# Shaping a minibinder against ribosomal protein eS6

A glutamate sits beside an arginine in a loop of small ribosomal subunit protein eS6 from Halorubrum, placing opposite charges side by side at the target site.

Target sequence: MAEFKVVVADPETGETFQREVDGQDANRFLGRDVGDEIGGDAVGLPDHTVEVTGGSDETGRPMREDVSGTRLKELLLEGGVGFKPSREGERKRITVRGREIADDVAQINVSVVDGEGDVAAAFEDDE

Starting binder: GDDDDEDEREAARLYNEYNAKAYITLHRLARGGRATPEEIERALAFFEYFGYGESYRRLERVLAR

Predicted structure:
């Protein structure tokens, strides 16, 4: 049974909110890719639409828009933690995960792209 | 070791933080809002580094308007 931590970004205010989803709401994300739009009712925002913007698996491997499916891929990238090099010119092998959401994903990031109403109000009890 | 585990958790946290900030900037600009040069540069850098090429191009198109 899929469970996700969904982080919702509100571009209007620049704030982010968190909600754990499971059951039917989690099923709305399965098979979706980074870049897909879904109805915000899945995260308690029935009057909004959200875009899947990223996420990470249970070990923290970031999803990449340019890797299809659910597979892992090792890349040699310049930089380290937070895309800043620990030393100038240093390259590291970084394992990334594909763009498609499956039950191995732990966190899904979404951003509000359309809708009316106060996003923060939907998350008041989360404090 | 312990440093490696902490580094991995820190990297994941920073990726998720900057992923959110990058899309906040992109979507704000797409809706006719404003962003500082620093926010724009940060979003472009994130999209380039983490392989978000389509979103990089979306941001470029919004900026060209």
């Amino acid at each position: 049974m899929a469970e996700f931590k969904v982080v919702v970004a509100d571009p209007e205010t620049g704030e982010t909110f968190q909600r754990e989803v499971d059951g039917q709401d989690a099923n709305r994300f399965l098979g979706r890719d980074v870049g897909d739009e879904i109805g915000g009712d899945a995260v308690g925002l029935p009057d909004h639409t959200v875009e899947v913007t990223g996420g990470s698996d249970e070990t923290g491997r970031p999803m990449r828009e340019d890797v299809s499916g659910t597979r892992l891929k090792e890349l040699l990238l310049e930089g380290g933690v937070g895309f800043k090099p620990s030393r100038e010119g240093e390259r590291k092998r970084i394992t990334v995960r594909g763009r498609e959401i499956a039950d191995d994903v732990a966190q899904i990031n979404v951003s509000v792209v359309d809708g009316e109403g106060d996003v923060a109000a939907a998350f008041e009890d989360d404090e | 070791g312990d440093d490696d585990d902490e580094d991995e958790r820190e990297a994941a946290r920073l990726y998720n933080e900057y992923n959110a900030k990058a899309y906040i900037t992109l979507h704000r600009l797409a809706r006719g809002g404003r962003a500082t040069p620093e926010e724009i540069e940060r979003a472009l850098a994130f999209f380039e580094y983490f392989g978000y090429g389509e979103s990089y191009r979306r941001l470029e198109r919004v900026l060209a308007r």

The 65-residue binder has three helices. The first lies across the target's strands, while the turn between the other two meets the target loop bearing Arg64 and Glu65. All structures and outcomes here are computed from models of the interface, not measured. Each design is compared with the baseline, the best sequence so far.

## 1. Position 39

What happens when we change binder glutamate 39 to glutamine?

Prediction: The replacement is tolerated, with no gain. Neither side chain makes steady contact with the target from this spot in the second helix. Some packing against target Val81 and Phe83 disappears elsewhere, without apparent cost.

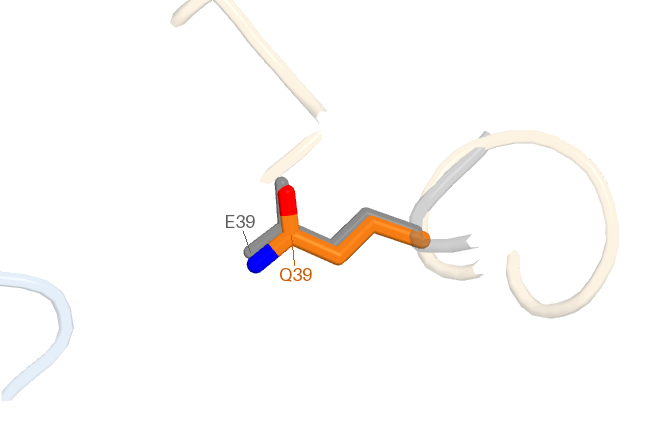
Glutamate 39 to glutamine, with the old side chain gray and the new orange; target residues, blue in close-ups, are too distant to appear. The close-ups each come from a single predicted structure, whose polar contacts are dashed; only those that persist from model to model count as bonds in the text.

## 2. Position 52

How does the binder's turn respond if we change tyrosine 52 to histidine?

Prediction: The calculation is indifferent, and the baseline stays. Tyrosine rests against target Val34 and Glu65 and hydrogen-bonds to the backbone of Thr53 and Met63. Histidine keeps the Met63 bond and Glu65 packing, which may suffice alongside new contacts from the first helix.

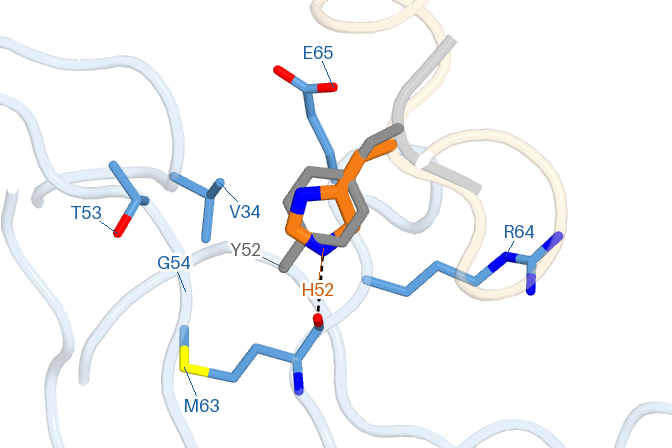
Tyrosine 52 to histidine, with target Val34, Thr53, Met63 and Glu65.

## 3. Position 52

What about a larger ring, changing binder tyrosine 52 to tryptophan?

Prediction: This design is disfavored by the calculation. Tryptophan still touches target Glu65 but loses Val34 and the backbone bonds to Thr53 and Met63. The binder's neighboring Gly51 and Gly53 also lose hydrogen bonds, suggesting that the bulk unsettles the turn.

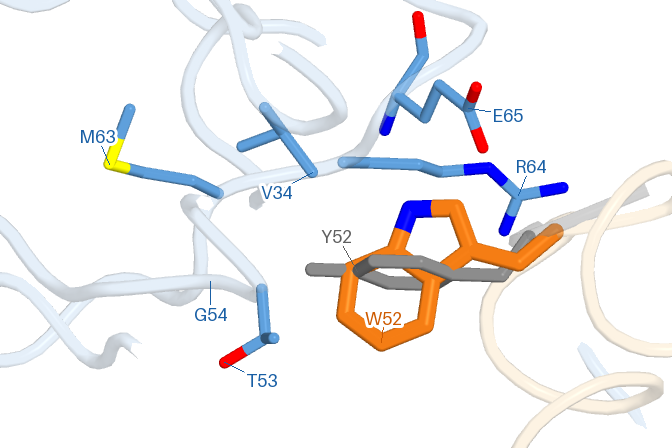
Tyrosine 52 to tryptophan, near target Val34, Thr53, Met63 and Glu65.

## 4. Position 51

What follows from changing binder glycine 51 to threonine?

Prediction: Threonine is expected to impair binding. Glycine's backbone bonds to the backbone of target Asp66. Threonine engages target Arg64 instead, while binder Tyr49 loses its own bond to that arginine. A branched side chain may hinder a turn geometry that glycine adopts easily.

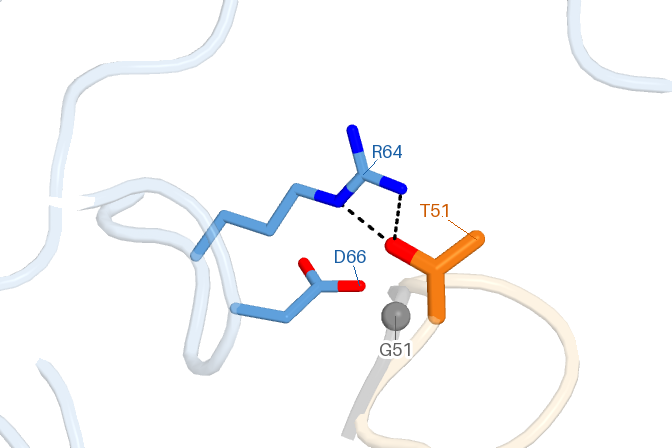
Glycine 51 to threonine, beside target Arg64 and Asp66.

## 5. Positions 47 and 48

What if the binder's second helix changes phenylalanine 47 to tryptophan and glutamate 48 to arginine?

Prediction: The calculation disfavors the pair. Neither position holds a steady target contact before or after, yet nearby binder residues lose bonds to target Arg64 and Asp66 and packing against Val34. The harm seems indirect and cannot be assigned to either replacement.

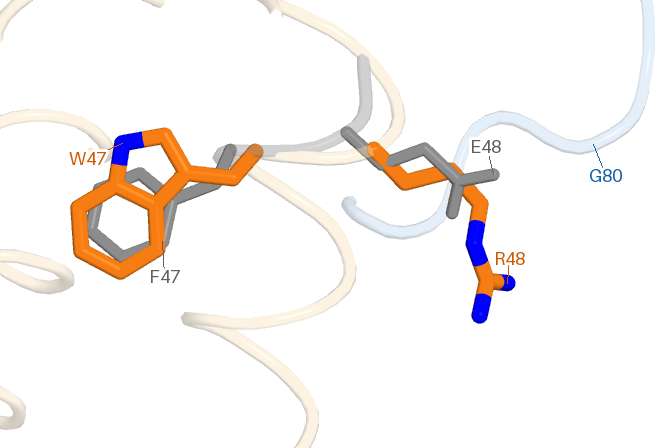
Phenylalanine 47 to tryptophan and glutamate 48 to arginine, with target Gly80.

## 6. Position 7

How does changing aspartate 7 to tyrosine, early in the binder's first helix, play out?

Prediction: Computed binding is about unchanged, so aspartate stays. It only grazes target Val81, whereas tyrosine lies against both Val81 and Lys92. Extra contact does not always bring an advantage.

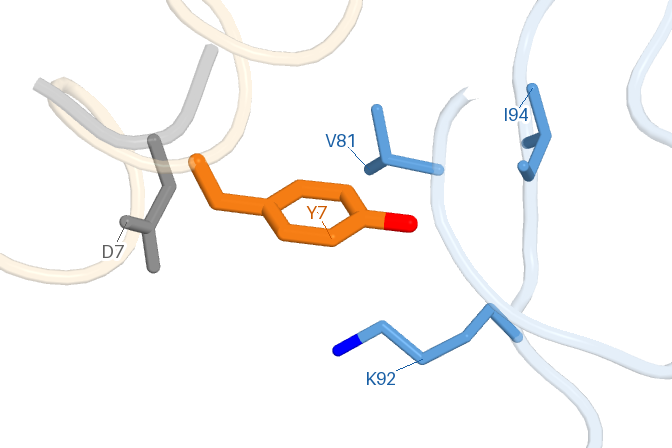
Aspartate 7 to tyrosine, with target Val81, Lys92 and Ile94.

## 7. Position 52

What does a negative charge do when we change binder tyrosine 52 to glutamate?

Prediction: It is damaging in the model. The bonds to the target backbone at Thr53 and Met63 vanish, and the new carboxylate sits close to target Glu65. Repulsion probably compounds the loss of the ring.

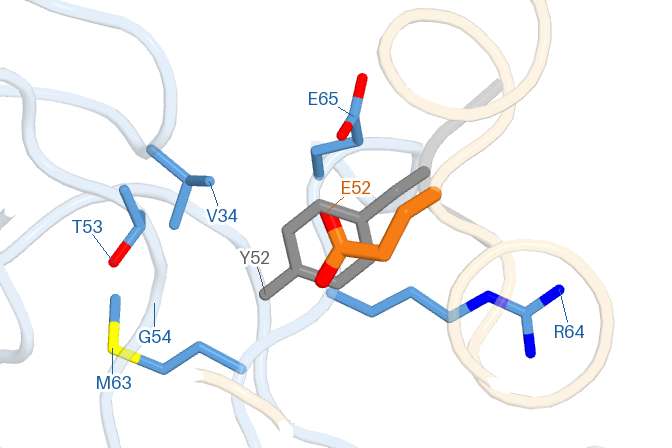
Tyrosine 52 to glutamate, among target Thr53, Met63 and Glu65.

## 8. Positions 46 and 54

What comes of changing binder phenylalanine 46 to leucine and glutamate 54 to asparagine?

Prediction: Together they impair modelled binding. Local contacts do not explain why: leucine still meets target Phe83, and asparagine, in the third helix, keeps the backbone bond to target Glu65. The first helix does rearrange its contacts, gaining some but losing bonds to target Met63 and Asn109.

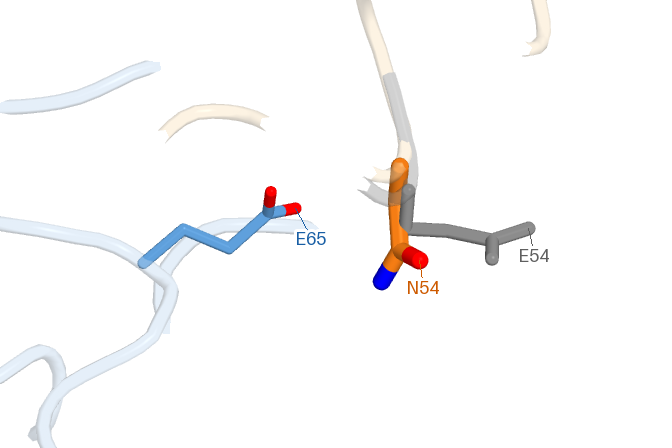
Glutamate 54 to asparagine, beside target Glu65.

## 9. Positions 23 and 54

How does the binder fare on changing tyrosine 23 to lysine and glutamate 54 to tyrosine?

Prediction: The design is strongly disfavored by the calculation. Lys23, in the first helix, keeps the packing against target Thr53, bonds to its backbone and forms a salt bridge with Glu65. However, binder position 54 loses its hold on that glutamate, the binder shifts, and its Tyr15 loses bonds to target Gly55 and Met63. This disruption plausibly outweighs the new attraction.

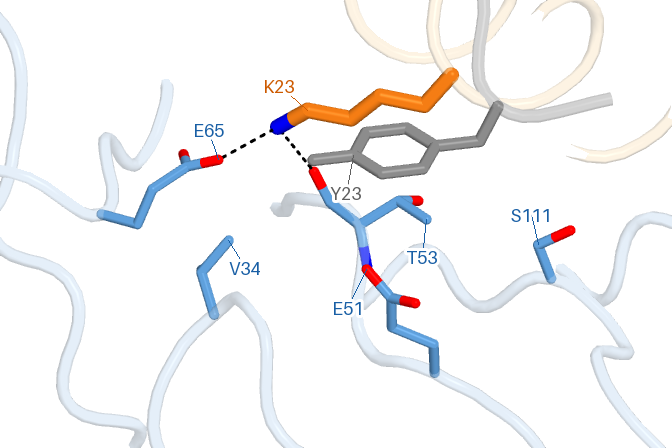
Tyrosine 23 to lysine, with target Glu51, Thr53 and Glu65.

## 10. Positions 23 and 54

And if we change binder tyrosine 23 to phenylalanine and glutamate 54 to arginine?

Prediction: This pair is tolerated, leaving the baseline in place. Phenylalanine covers target Thr53 as tyrosine does, so the hydroxyl seems dispensable. Arginine preserves the bond to target Glu65, which comes from the binder's backbone.

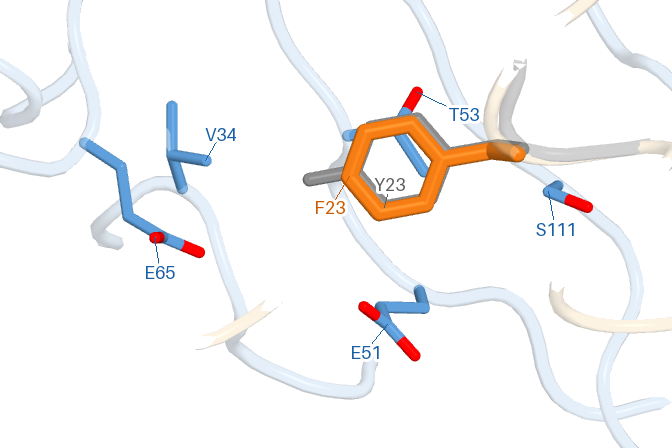
Tyrosine 23 to phenylalanine, with target Val34, Thr53 and Glu65.

## 11. Positions 11 and 28

What results from changing alanine 11 to leucine and arginine 28 to alanine in the binder's first helix?

Prediction: The calculation finds little difference, and neither is kept. Position 11 moves from target Val81 to Ile94, while position 28 gives up its hydrogen bond and most of its contact with target Pro11. A new salt bridge from binder Arg31 to target Glu12 may compensate.

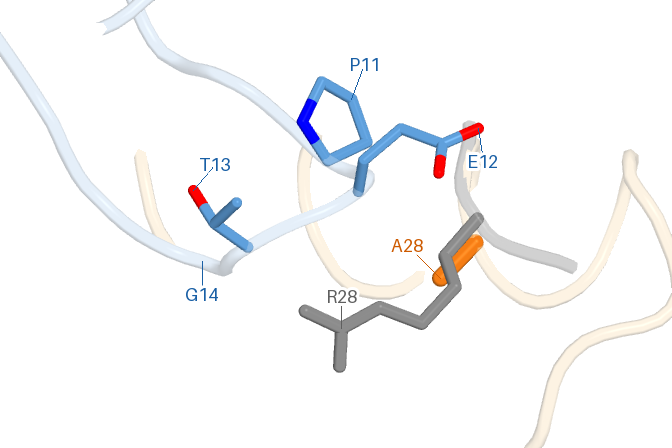
Arginine 28 to alanine, near target Pro11 and Glu12.

## 12. Positions 16 and 23

What happens on changing binder asparagine 16 to glutamine and tyrosine 23 to phenylalanine?

Prediction: The design is favored by the calculation and becomes the baseline. The longer amide keeps the bond to target Ser56 and switches from Asn109 to Gln107, while phenylalanine stays on Thr53. Earlier in this helix, binder Asp4, Asp7 and Glu8 gain contacts with target Arg93, Lys92 and Ile94, respectively. Glutamine's reach may help seat the helix, although it is never tested alone.

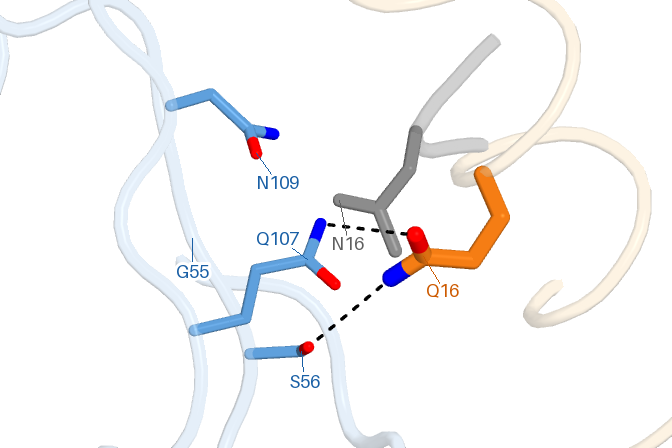
Asparagine 16 to glutamine, with target Ser56, Gln107 and Asn109.

## 13. Position 8

What is the effect of removing a charge by changing binder glutamate 8 to glutamine?

Prediction: It is expected to improve binding and is carried forward. Both residues lie against target Ile94 and Thr95 and bond to the Thr95 backbone. Glutamine actually loses the bond to that threonine's side chain, so contacts do not explain the gain. Perhaps a neutral amide is easier to shield from water than a carboxylate.

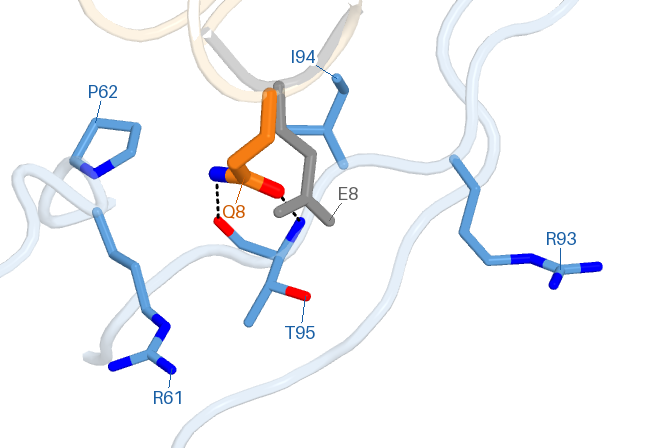
Glutamate 8 to glutamine, against target Ile94 and Thr95.

## 14. Position 52

What does a positive charge do when we change binder tyrosine 52 to lysine?

Prediction: The replacement is computed to be damaging. Despite the nearby target Glu65, lysine finds no lasting partner. Tyrosine's contacts disappear, along with the flanking glycines' bonds to target Glu65 and Asp66. Opposite charge seems a poor substitute for a ring that fits.

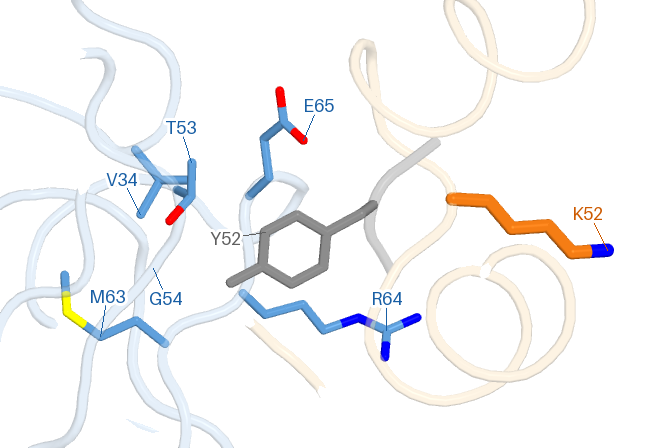
Tyrosine 52 to lysine, with target Thr53, Met63 and Glu65.

## 15. Positions 7, 24 and 51

What if we change binder aspartate 7 to asparagine, isoleucine 24 to phenylalanine and glycine 51 to glutamate?

Prediction: Modelled binding is severely impaired. Position 7 still meets target Lys92, and position 24 adds target Asp10 to its contacts with Ala9, Pro11 and Gly14. The new glutamate forms a salt bridge with target Arg64, but forfeits glycine's backbone bond to Asp66 and brings a like charge near it. Binder Tyr49 and Phe50 also lose their bonds to target Arg64. Design 4 makes position 51 a suspect, though the effects cannot be separated.

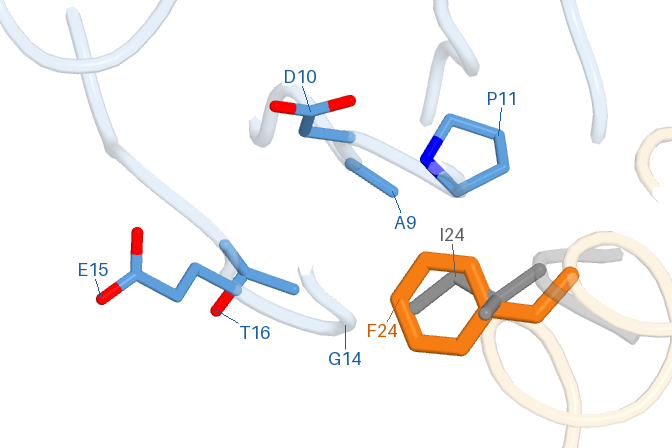
Isoleucine 24 to phenylalanine, with target Ala9, Asp10, Pro11 and Gly14.

## 16. Positions 11, 53 and 62

What comes of changing binder alanine 11 to tyrosine, glycine 53 to proline and valine 62 to isoleucine?

Prediction: The combination is computed to be advantageous and becomes the baseline. Where alanine touches only target Ile94, tyrosine also reaches Pro62, Leu77 and Val96 and hydrogen-bonds to Arg64. Proline, opening the third helix, trades a backbone bond to target Glu65 for packing against Glu65 and Asp66. Binder position 62 remains without steady contact. Filling a hydrophobic patch and stiffening the turn could both contribute.

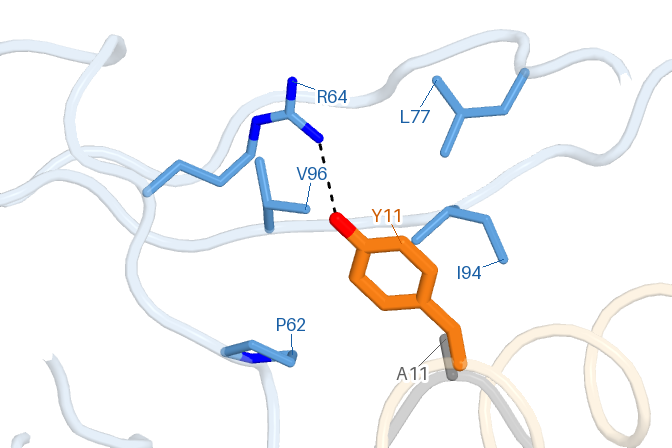
Alanine 11 to tyrosine, among target Pro62, Arg64, Leu77, Ile94 and Val96.

## What this target wants

Design 16 is the best overall, strongly favored over the start by the calculation, and its interface is predicted with confidence. It carries Gln8, Tyr11, Gln16, Phe23, Pro53 and Ile62.

Final binder: GDDDDEDQREYARLYQEYNAKAFITLHRLARGGRATPEEIERALAFFEYFGYPESYRRLERILAR

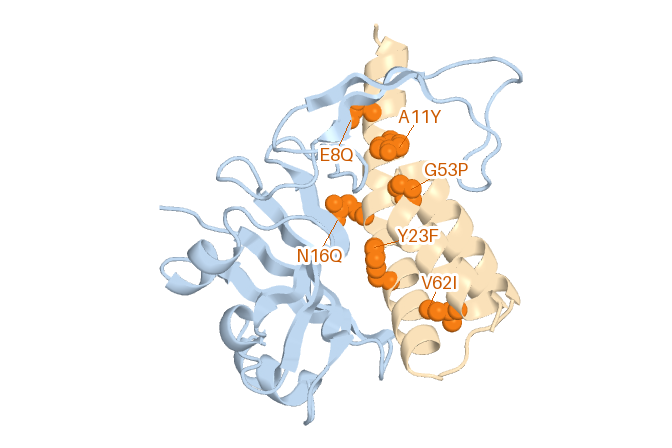
The final complex, with the target pale blue, the binder pale orange and side chains that differ from the start as orange spheres.

Along the binder's first helix, the predictions favor a neutral amide at position 8, facing target Thr95. As parts of combined replacements, they favor a long amide at 16 and aromatic rings at 11 and 23. Binder Tyr15, Asn19 and His27 supply hydrogen bonds and Ile24 supplies hydrophobic packing, though none is tested individually.

At the binder's turn, the predictions favor glycine at 51 for backbone pairing and a ring at 52 that can bond to the target backbone: tyrosine, with histidine tolerated. Proline fits at 53. They argue against tryptophan or charged residues at 52, threonine or glutamate at 51, and new salt bridges that come at the expense of hydrogen bonds to the target loop from Met63 to Asp66.